# Mutating a minibinder against an Azospirillum Uma2 family endonuclease

The target is a Uma2 family endonuclease from Azospirillum.

Target sequence: MSDPARKLEPITLEEFDSMDFGDRRAELIDGEVVVAQAFPSARHGQVAASLVVALFQAIRAAEADCRVETGTGIDIRLEADFRLGPDVMVRCGDGDGDPVLVVEVLSPSNSASEMLRKLRAYQAVESITDILFLEQDEHYAQHWSRRPGEPWGAPVYLIGPDAMVRIARFGAEIGLADIYRQALRDR

Starting binder sequence: SEEVERRVRAGLEALIARGVIPPEAVELLEDGEMELLQAFLMYVQSESSDYEVIEDIADIARAMRVGGLLKPGLYLPPSDYAEEIAELAERVR

Folding the sequences together gives this model.
Amino acid sequence: MSDPARKLEPITLEEFDSMDFGDRRAELIDGEVVVAQAFPSARHGQVAASLVVALFQAIRAAEADCRVETGTGIDIRLEADFRLGPDVMVRCGDGDGDPVLVVEVLSPSNSASEMLRKLRAYQAVESITDILFLEQDEHYAQHWSRRPGEPWGAPVYLIGPDAMVRIARFGAEIGLADIYRQALRDR
Amino acid sequence: SEEVERRVRAGLEALIARGVIPPEAVELLEDGEMELLQAFLMYVQSESSDYEVIEDIADIARAMRVGGLLKPGLYLPPSDYAEEIAELAERVR
Repeated sequence: MSDPARKLEPITLEEFDSMDFGDRRAELIDGEVVVAQAFPSARHGQVAASLVVALFQAIRAAEADCRVETGTGIDIRLEADFRLGPDVMVRCGDGDGDPVLVVEVLSPSNSASEMLRKLRAYQAVESITDILFLEQDEHYAQHWSRRPGEPWGAPVYLIGPDAMVRIARFGAEIGLADIYRQALRDR
Repeated sequence: SEEVERRVRAGLEALIARGVIPPEAVELLEDGEMELLQAFLMYVQSESSDYEVIEDIADIARAMRVGGLLKPGLYLPPSDYAEEIAELAERVR
């Protein structure tokens, strides 16, 4: 008798909540549990940290009612459930606020298909207007943006240190040189 | 460099052999039309439900960026090349 390697049905958020992953981070991606195998690389951490500083400064300069977060999650229900932990998130508005910007810093362990499933999930969140994918080993960003409440269009691709990420919600203009200053400091 | 172009060509040829993209994609590489090539690959990736195709395209695109075949700058989405992409897509059928 053989058991399937996976559950016959996608795992729900409620089922995910009952699981114990010890000290490891886990995500629920399109009904599939994904457990982190290792800590992120130094470059991954440096890209995320530089971006957090740039976002915080931009939000403060714009006097926006927004907050930069790391290590927090977002639950999304589609055909199957998601619990995602973006590397950086910005929430805006009263109380805890609503997610507005989510950032994923890619590592060699992230597959393109996994990122596309995450993209679809983030795009379903009404409050999100900006989704940013960053490589850790090159000056590269893929930036999805929209006006609030409008359908998603296509992304722009930013290549090289002189390219600028522009986030309209709080007037940010952030150069890739600044995002990668620590991670790619000899470049 | 010649080595980067060879690697990218090999990736494109594998996709051609699987019927995913037309042979004209290699011509874009050889002619230096890297912006159109990149836009076409992103289009094919966005239309695919085959995880192997999605991953292979991501690898090719990364090789083009890291290898310097794509100049620094802002790259527009596939929709800005819609007519050119439609012509390439018809050649696969």

All structures here are computer models, and every effect on binding is predicted from them rather than measured.

## Round 1: P77D

P77D is predicted to be neutral. In a binder loop, Pro77 rests against the target's Ala154, whereas aspartate lies against Val156. Nearby, binder Leu74 gains a backbone hydrogen bond with target Ile159, while binder Tyr75 loses one with target Tyr157. These and other exchanges may roughly cancel. The starting design remains the parent, the best design so far, on which the next mutation is made.

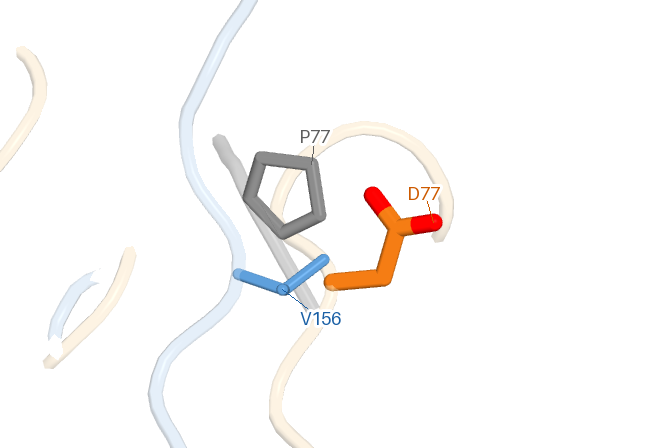
P77D beside target Val156, with the old binder laid onto the new pose, the old side chain gray, the new one orange and the target blue. Only one of the repeated predictions is pictured each time, with dashes for its possible hydrogen bonds; the text counts only contacts that most of the models share.

## Round 2: Q45N

Q45N sharply reduces predicted binding and is dropped. Gln45, in the binder's third helix, only grazes the target's Ala112 and Leu116. Asparagine keeps the amide on a side chain one carbon shorter, yet the variant cannot be placed reliably on the target. Such faint original contacts do not explain so large a loss.

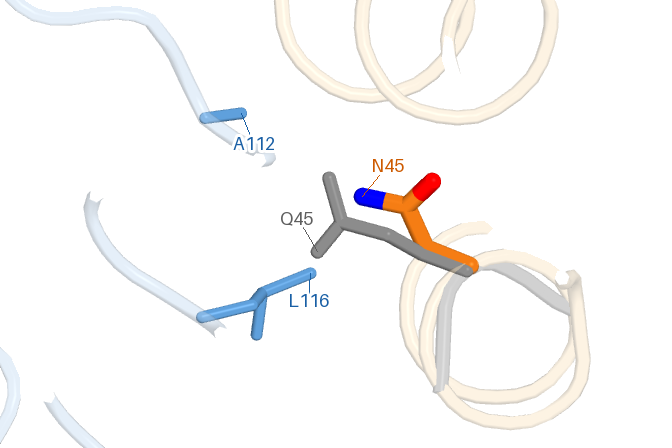
Q45N near target Ala112 and Leu116, with the variant laid onto the parent's pose.

## Round 3: S46L

With S46L, the design is far more likely to bind, by the model. Ser46, also in the third helix, has no consistent partner, but leucine reaches the target's Trp144. Covering part of that broad aromatic ring with a hydrophobic side chain probably accounts for the gain. This variant becomes the parent.

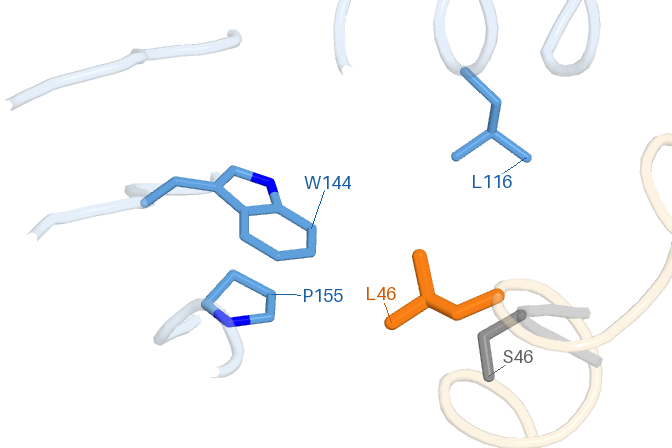
S46L with target Leu116, Trp144 and Pro155.

## Round 4: Q38Y and V66R

Together, Q38Y and V66R greatly improve predicted binding. Binder Gln38 merely brushes the target's Tyr157; tyrosine packs against it and hydrogen-bonds to target Tyr140. In the binder's fourth helix, Val66 hardly reaches target Glu138, while the longer, positively charged arginine forms a salt bridge with it. The binder's strand also shifts its backbone bonding from target Tyr157 toward Ile159 at positions 74 and 75.

Both new side chains suit their partners, but neither is tested alone, so the credit belongs to the pair. Both are carried forward.

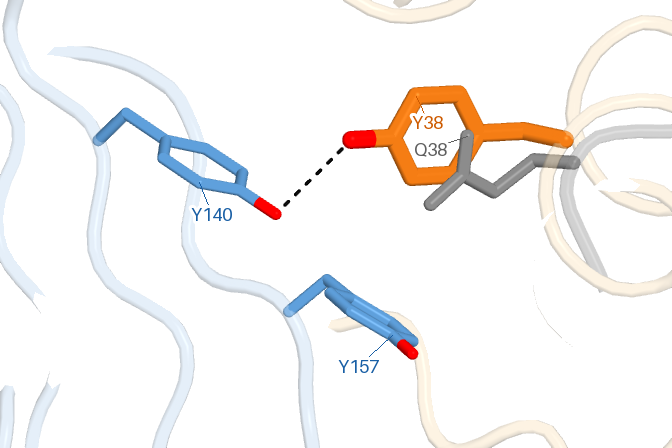
Q38Y with target Tyr140 and Tyr157.

## Round 5: Y51D

Y51D leaves predicted binding essentially unchanged. Tyr51, in the binder's fourth helix, sits against target Ser113. Aspartate keeps that contact and adds a salt bridge to target Arg117. The new attraction may only repay the cost of drawing charged groups away from water. The parent keeps Tyr51.

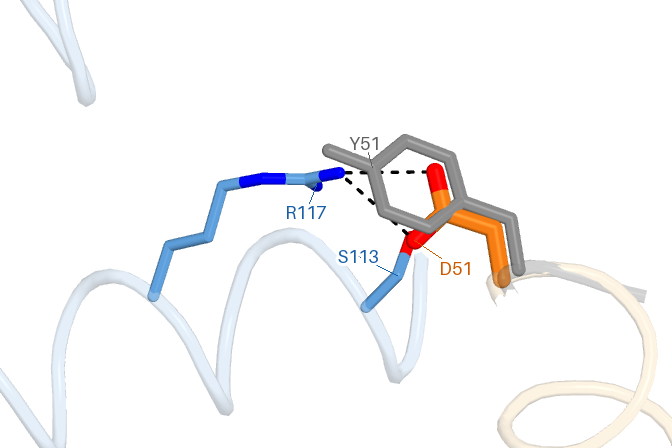
Y51D with target Ser113 and Arg117.

## Round 6: Y75E

Y75E is predicted to be beneficial. On the binder's strand, Tyr75 lies against the target's Val156 and Leu158. Glutamate retains Leu158, reaches Ala163, hydrogen-bonds to the backbone of Met164 and forms a salt bridge with Arg166. Binder Pro78 also gains contact with target Ala154.

A backbone amide and an arginine close together make a good site for a carboxylate, which may be why this charge pays off. Glu75 joins the parent.

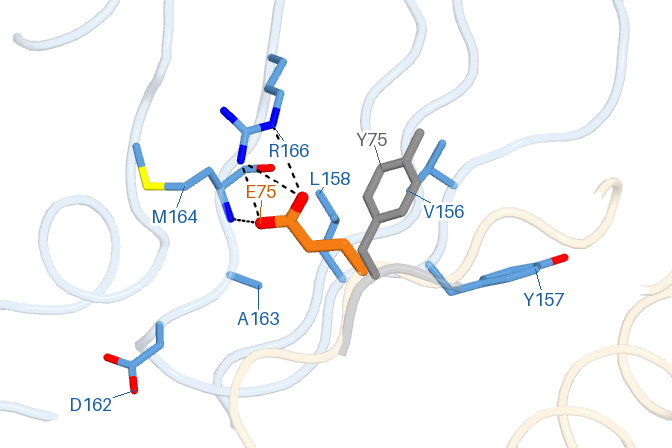
Y75E with target residues including Leu158, Ala163, Met164 and Arg166.

## Round 7: L74S

L74S makes the design less likely to bind, by the model. The binder's Leu74 holds target Ile159 through both packing and a backbone hydrogen bond, whereas serine only skims that strand. Binder Arg65 also loses contact with Ile159, and binder Glu75 with target Ala163. Serine could form the same backbone bond, so leucine's bulk probably helps seat the strand. Leu74 stays.

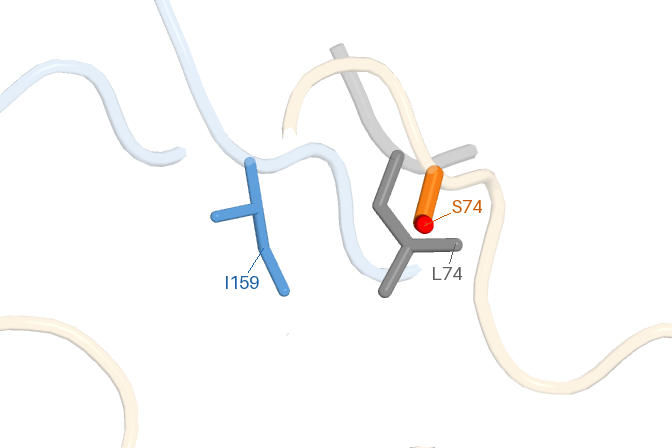
L74S beside target Ile159.

## Round 8: E55I and R65V

The combination of E55I and R65V is predicted to be strongly deleterious. In the binder's fourth helix, Glu55 hydrogen-bonds to the backbone of Ala112 and Ser113 at the start of a target helix, where free amides welcome a negative charge. Binder Arg65 forms salt bridges with the target's Glu135 and Glu138 and lies against Tyr140 and Ile159.

Isoleucine and valine side chains cannot supply these polar bonds, and no dependable complex emerges. Either mutation, or both, could be responsible, and neither is kept.

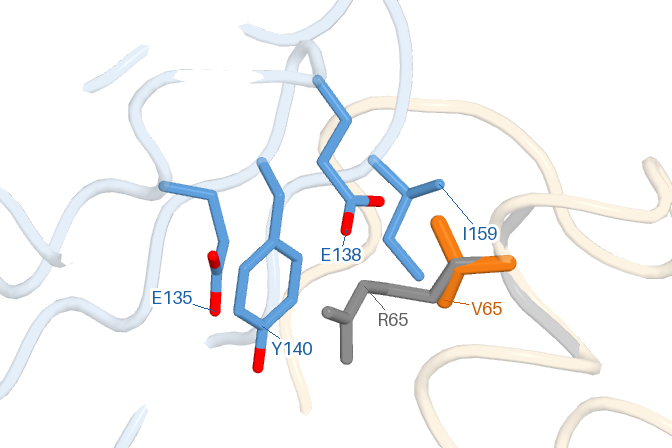
R65V near target Glu135, Glu138, Tyr140 and Ile159, with the variant laid onto the parent's pose.

## Round 9: P78W

Predicted binding is reduced by P78W. Pro78, in the binder's fifth helix, touches the target's Ala154 and Tyr157. Tryptophan keeps both and adds packing and a backbone hydrogen bond with Pro155, so the contacts do not explain the decline. Proline's rigid ring may help shape this part of the binder, and the parent retains it.

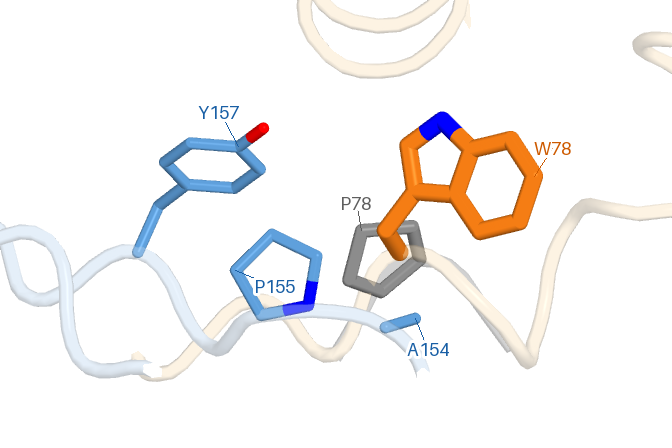
P78W with target Ala154, Pro155 and Tyr157.

## Round 10: Y51F and L76Q

Y51F with L76Q greatly reduces predicted binding. Binder position 51 still meets target Ser113, and position 76, on the strand, keeps its packing and backbone hydrogen bond with target Tyr157. Elsewhere, packing shifts around the binder's Arg65 and Arg66.

These modest changes leave the loss largely unexplained. Since position 51 tolerates aspartate in round 5, suspicion falls on replacing hydrophobic Leu76 with polar glutamine, though no variant isolates it. The pair is discarded.

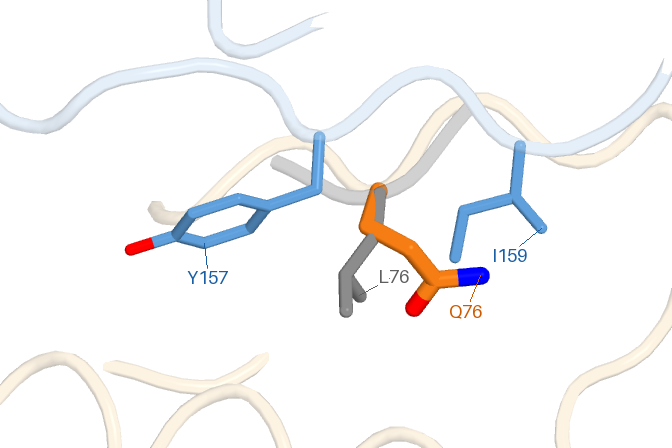
L76Q with target Tyr157 and Ile159.

## Round 11: R65F

R65F leaves the design far less likely to bind, by the model. Phenylalanine could in principle mimic arginine's packing against the target's Tyr140 and Ile159, but it offers no charge or hydrogen bond to Glu135 and Glu138. The variant has no well-defined position on the target, suggesting that hydrophobic bulk is insufficient beside this acidic patch. The parent keeps Arg65.

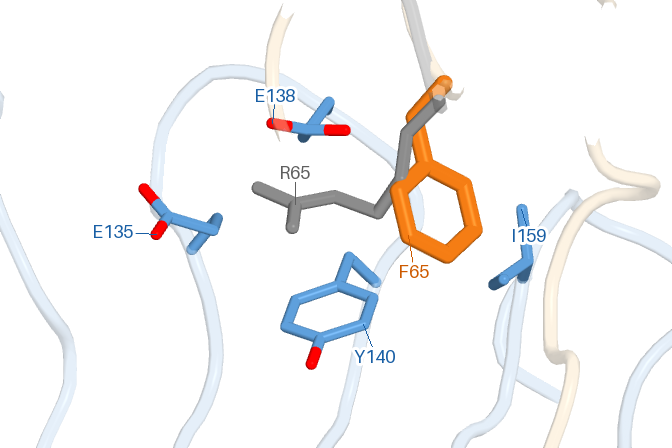
R65F near target Glu135, Glu138, Tyr140 and Ile159, with the variant laid onto the parent's pose.

## Round 12: L70V and E75D

L70V and E75D together are predicted to be highly deleterious. In a binder loop, Val70 touches target Ile159 as leucine does. Asp75, however, loses glutamate's contacts with the target's Leu158, Ala163, Met164 and Arg166, and only brushes Val156. Binder Leu74 lets go of target Ile159, and binder Pro78 of target Ala154.

Aspartate may be too short to reach glutamate's partners, although a contribution from L70V cannot be excluded. Neither mutation is retained.

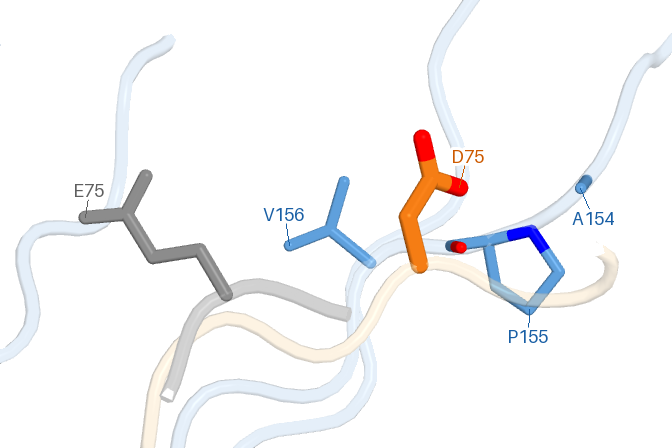
E75D near target Ala154, Pro155 and Val156, with the old binder laid onto the new pose.

## Round 13: R62K

Predicted binding is about the same with R62K. In the current parent's fourth helix, Arg62 makes only glancing contact with target Glu138, and lysine does likewise. Preserving the charge at a marginal position apparently disturbs little. The parent stays as it is.

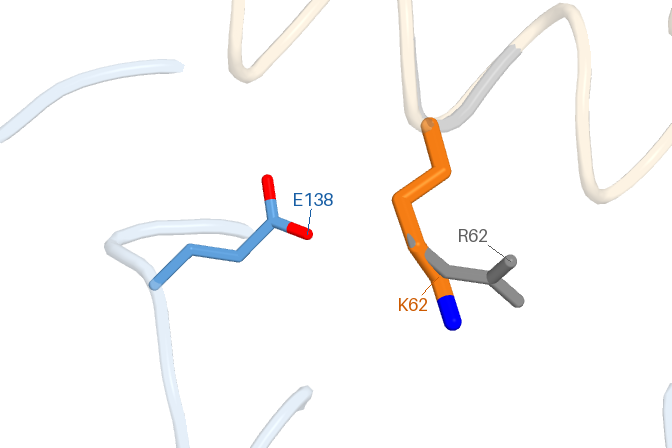
R62K beside target Glu138.

## Round 14: L46K and I54V

Combining L46K and I54V is predicted to be deleterious. Binder Lys46 keeps leucine's contact with target Trp144 and its backbone hydrogen bond to target Arg120. Binder Val54, like isoleucine, meets the target's Ala112, Ser113 and Leu116.

The unchanged partners offer no explanation. Lysine may pay for partly burying its charge, or the smaller valine may fit less snugly, but this round cannot separate the two. Both are dropped.

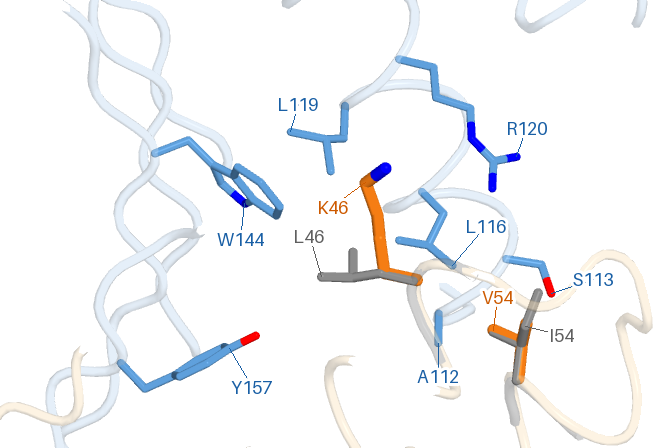
L46K and I54V with target residues including Ala112, Ser113, Leu116, Arg120 and Trp144.

## Round 15: R65Y

R65Y reduces predicted binding. Tyrosine hydrogen-bonds to the target's Glu135 and packs against Glu135, Glu138 and Tyr140, but arginine's salt bridges and its Ile159 contact disappear. Binder Arg66 gains a salt bridge with target Glu135, and binder Tyr38 adds packing against target Tyr140.

The loss is milder than with phenylalanine, plausibly because the hydroxyl partly satisfies the acidic patch. Arg65 is retained.

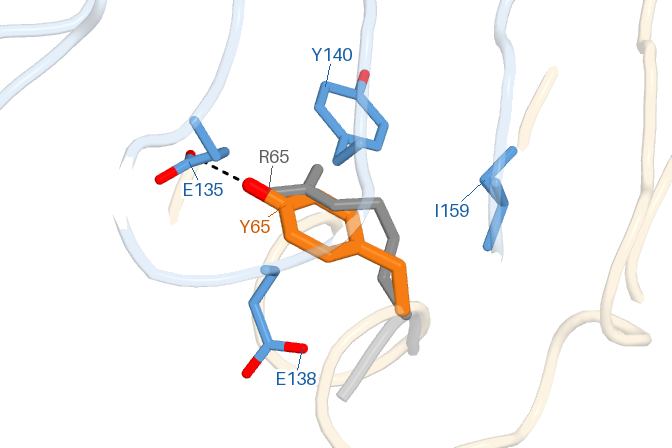
R65Y with target Glu135, Glu138, Tyr140 and Ile159.

## The final design: Q38Y, S46L, V66R and Y75E

The best design in the series is the parent established in round 6. Its interface is confidently modelled, and its predicted binding is much better than that of the starting design.

Final binder sequence: SEEVERRVRAGLEALIARGVIPPEAVELLEDGEMELLYAFLMYVQLESSDYEVIEDIADIARAMRRGGLLKPGLELPPSDYAEEIAELAERVR

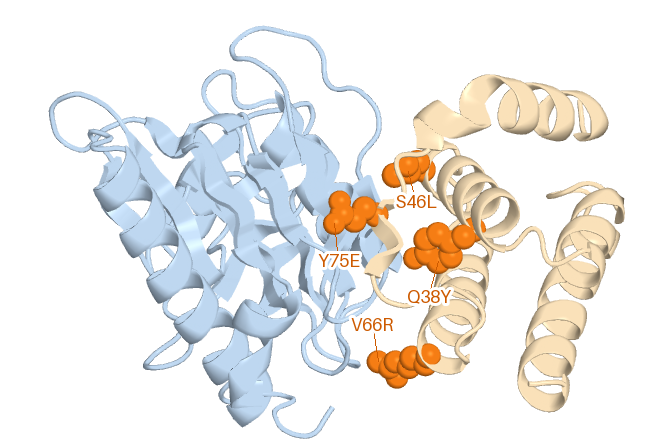
The final complex, with the target pale blue, the binder pale orange and the side chains changed by Q38Y, S46L, V66R and Y75E as orange spheres.

## What this target wants from a binder

On the binder's helices, the predictions favor hydrophobic leucine at 46 against target Trp144, and arginine at 65 facing target Glu135 and Glu138. Tyrosine at 38 and arginine at 66 are favored as a pair. Binder Glu55 and Ile54 meet the target helix around Ala112, though each is changed only alongside another residue.

Along the target strand bearing Tyr157 and Ile159, the favored design combines backbone pairing with hydrophobic packing from binder Met42, Leu70, Leu74 and Leu76. Glutamate at 75 supplies the charge and reach for target Arg166.

Binder positions 51, 62 and 77 tolerate the single mutations tried. The predictions argue against removing the positive charge at 65, placing a small polar residue at 74, shortening Gln45 or replacing Pro78 with tryptophan. Paired mutations also suggest caution about shortening Glu75 or making 46 or 76 polar.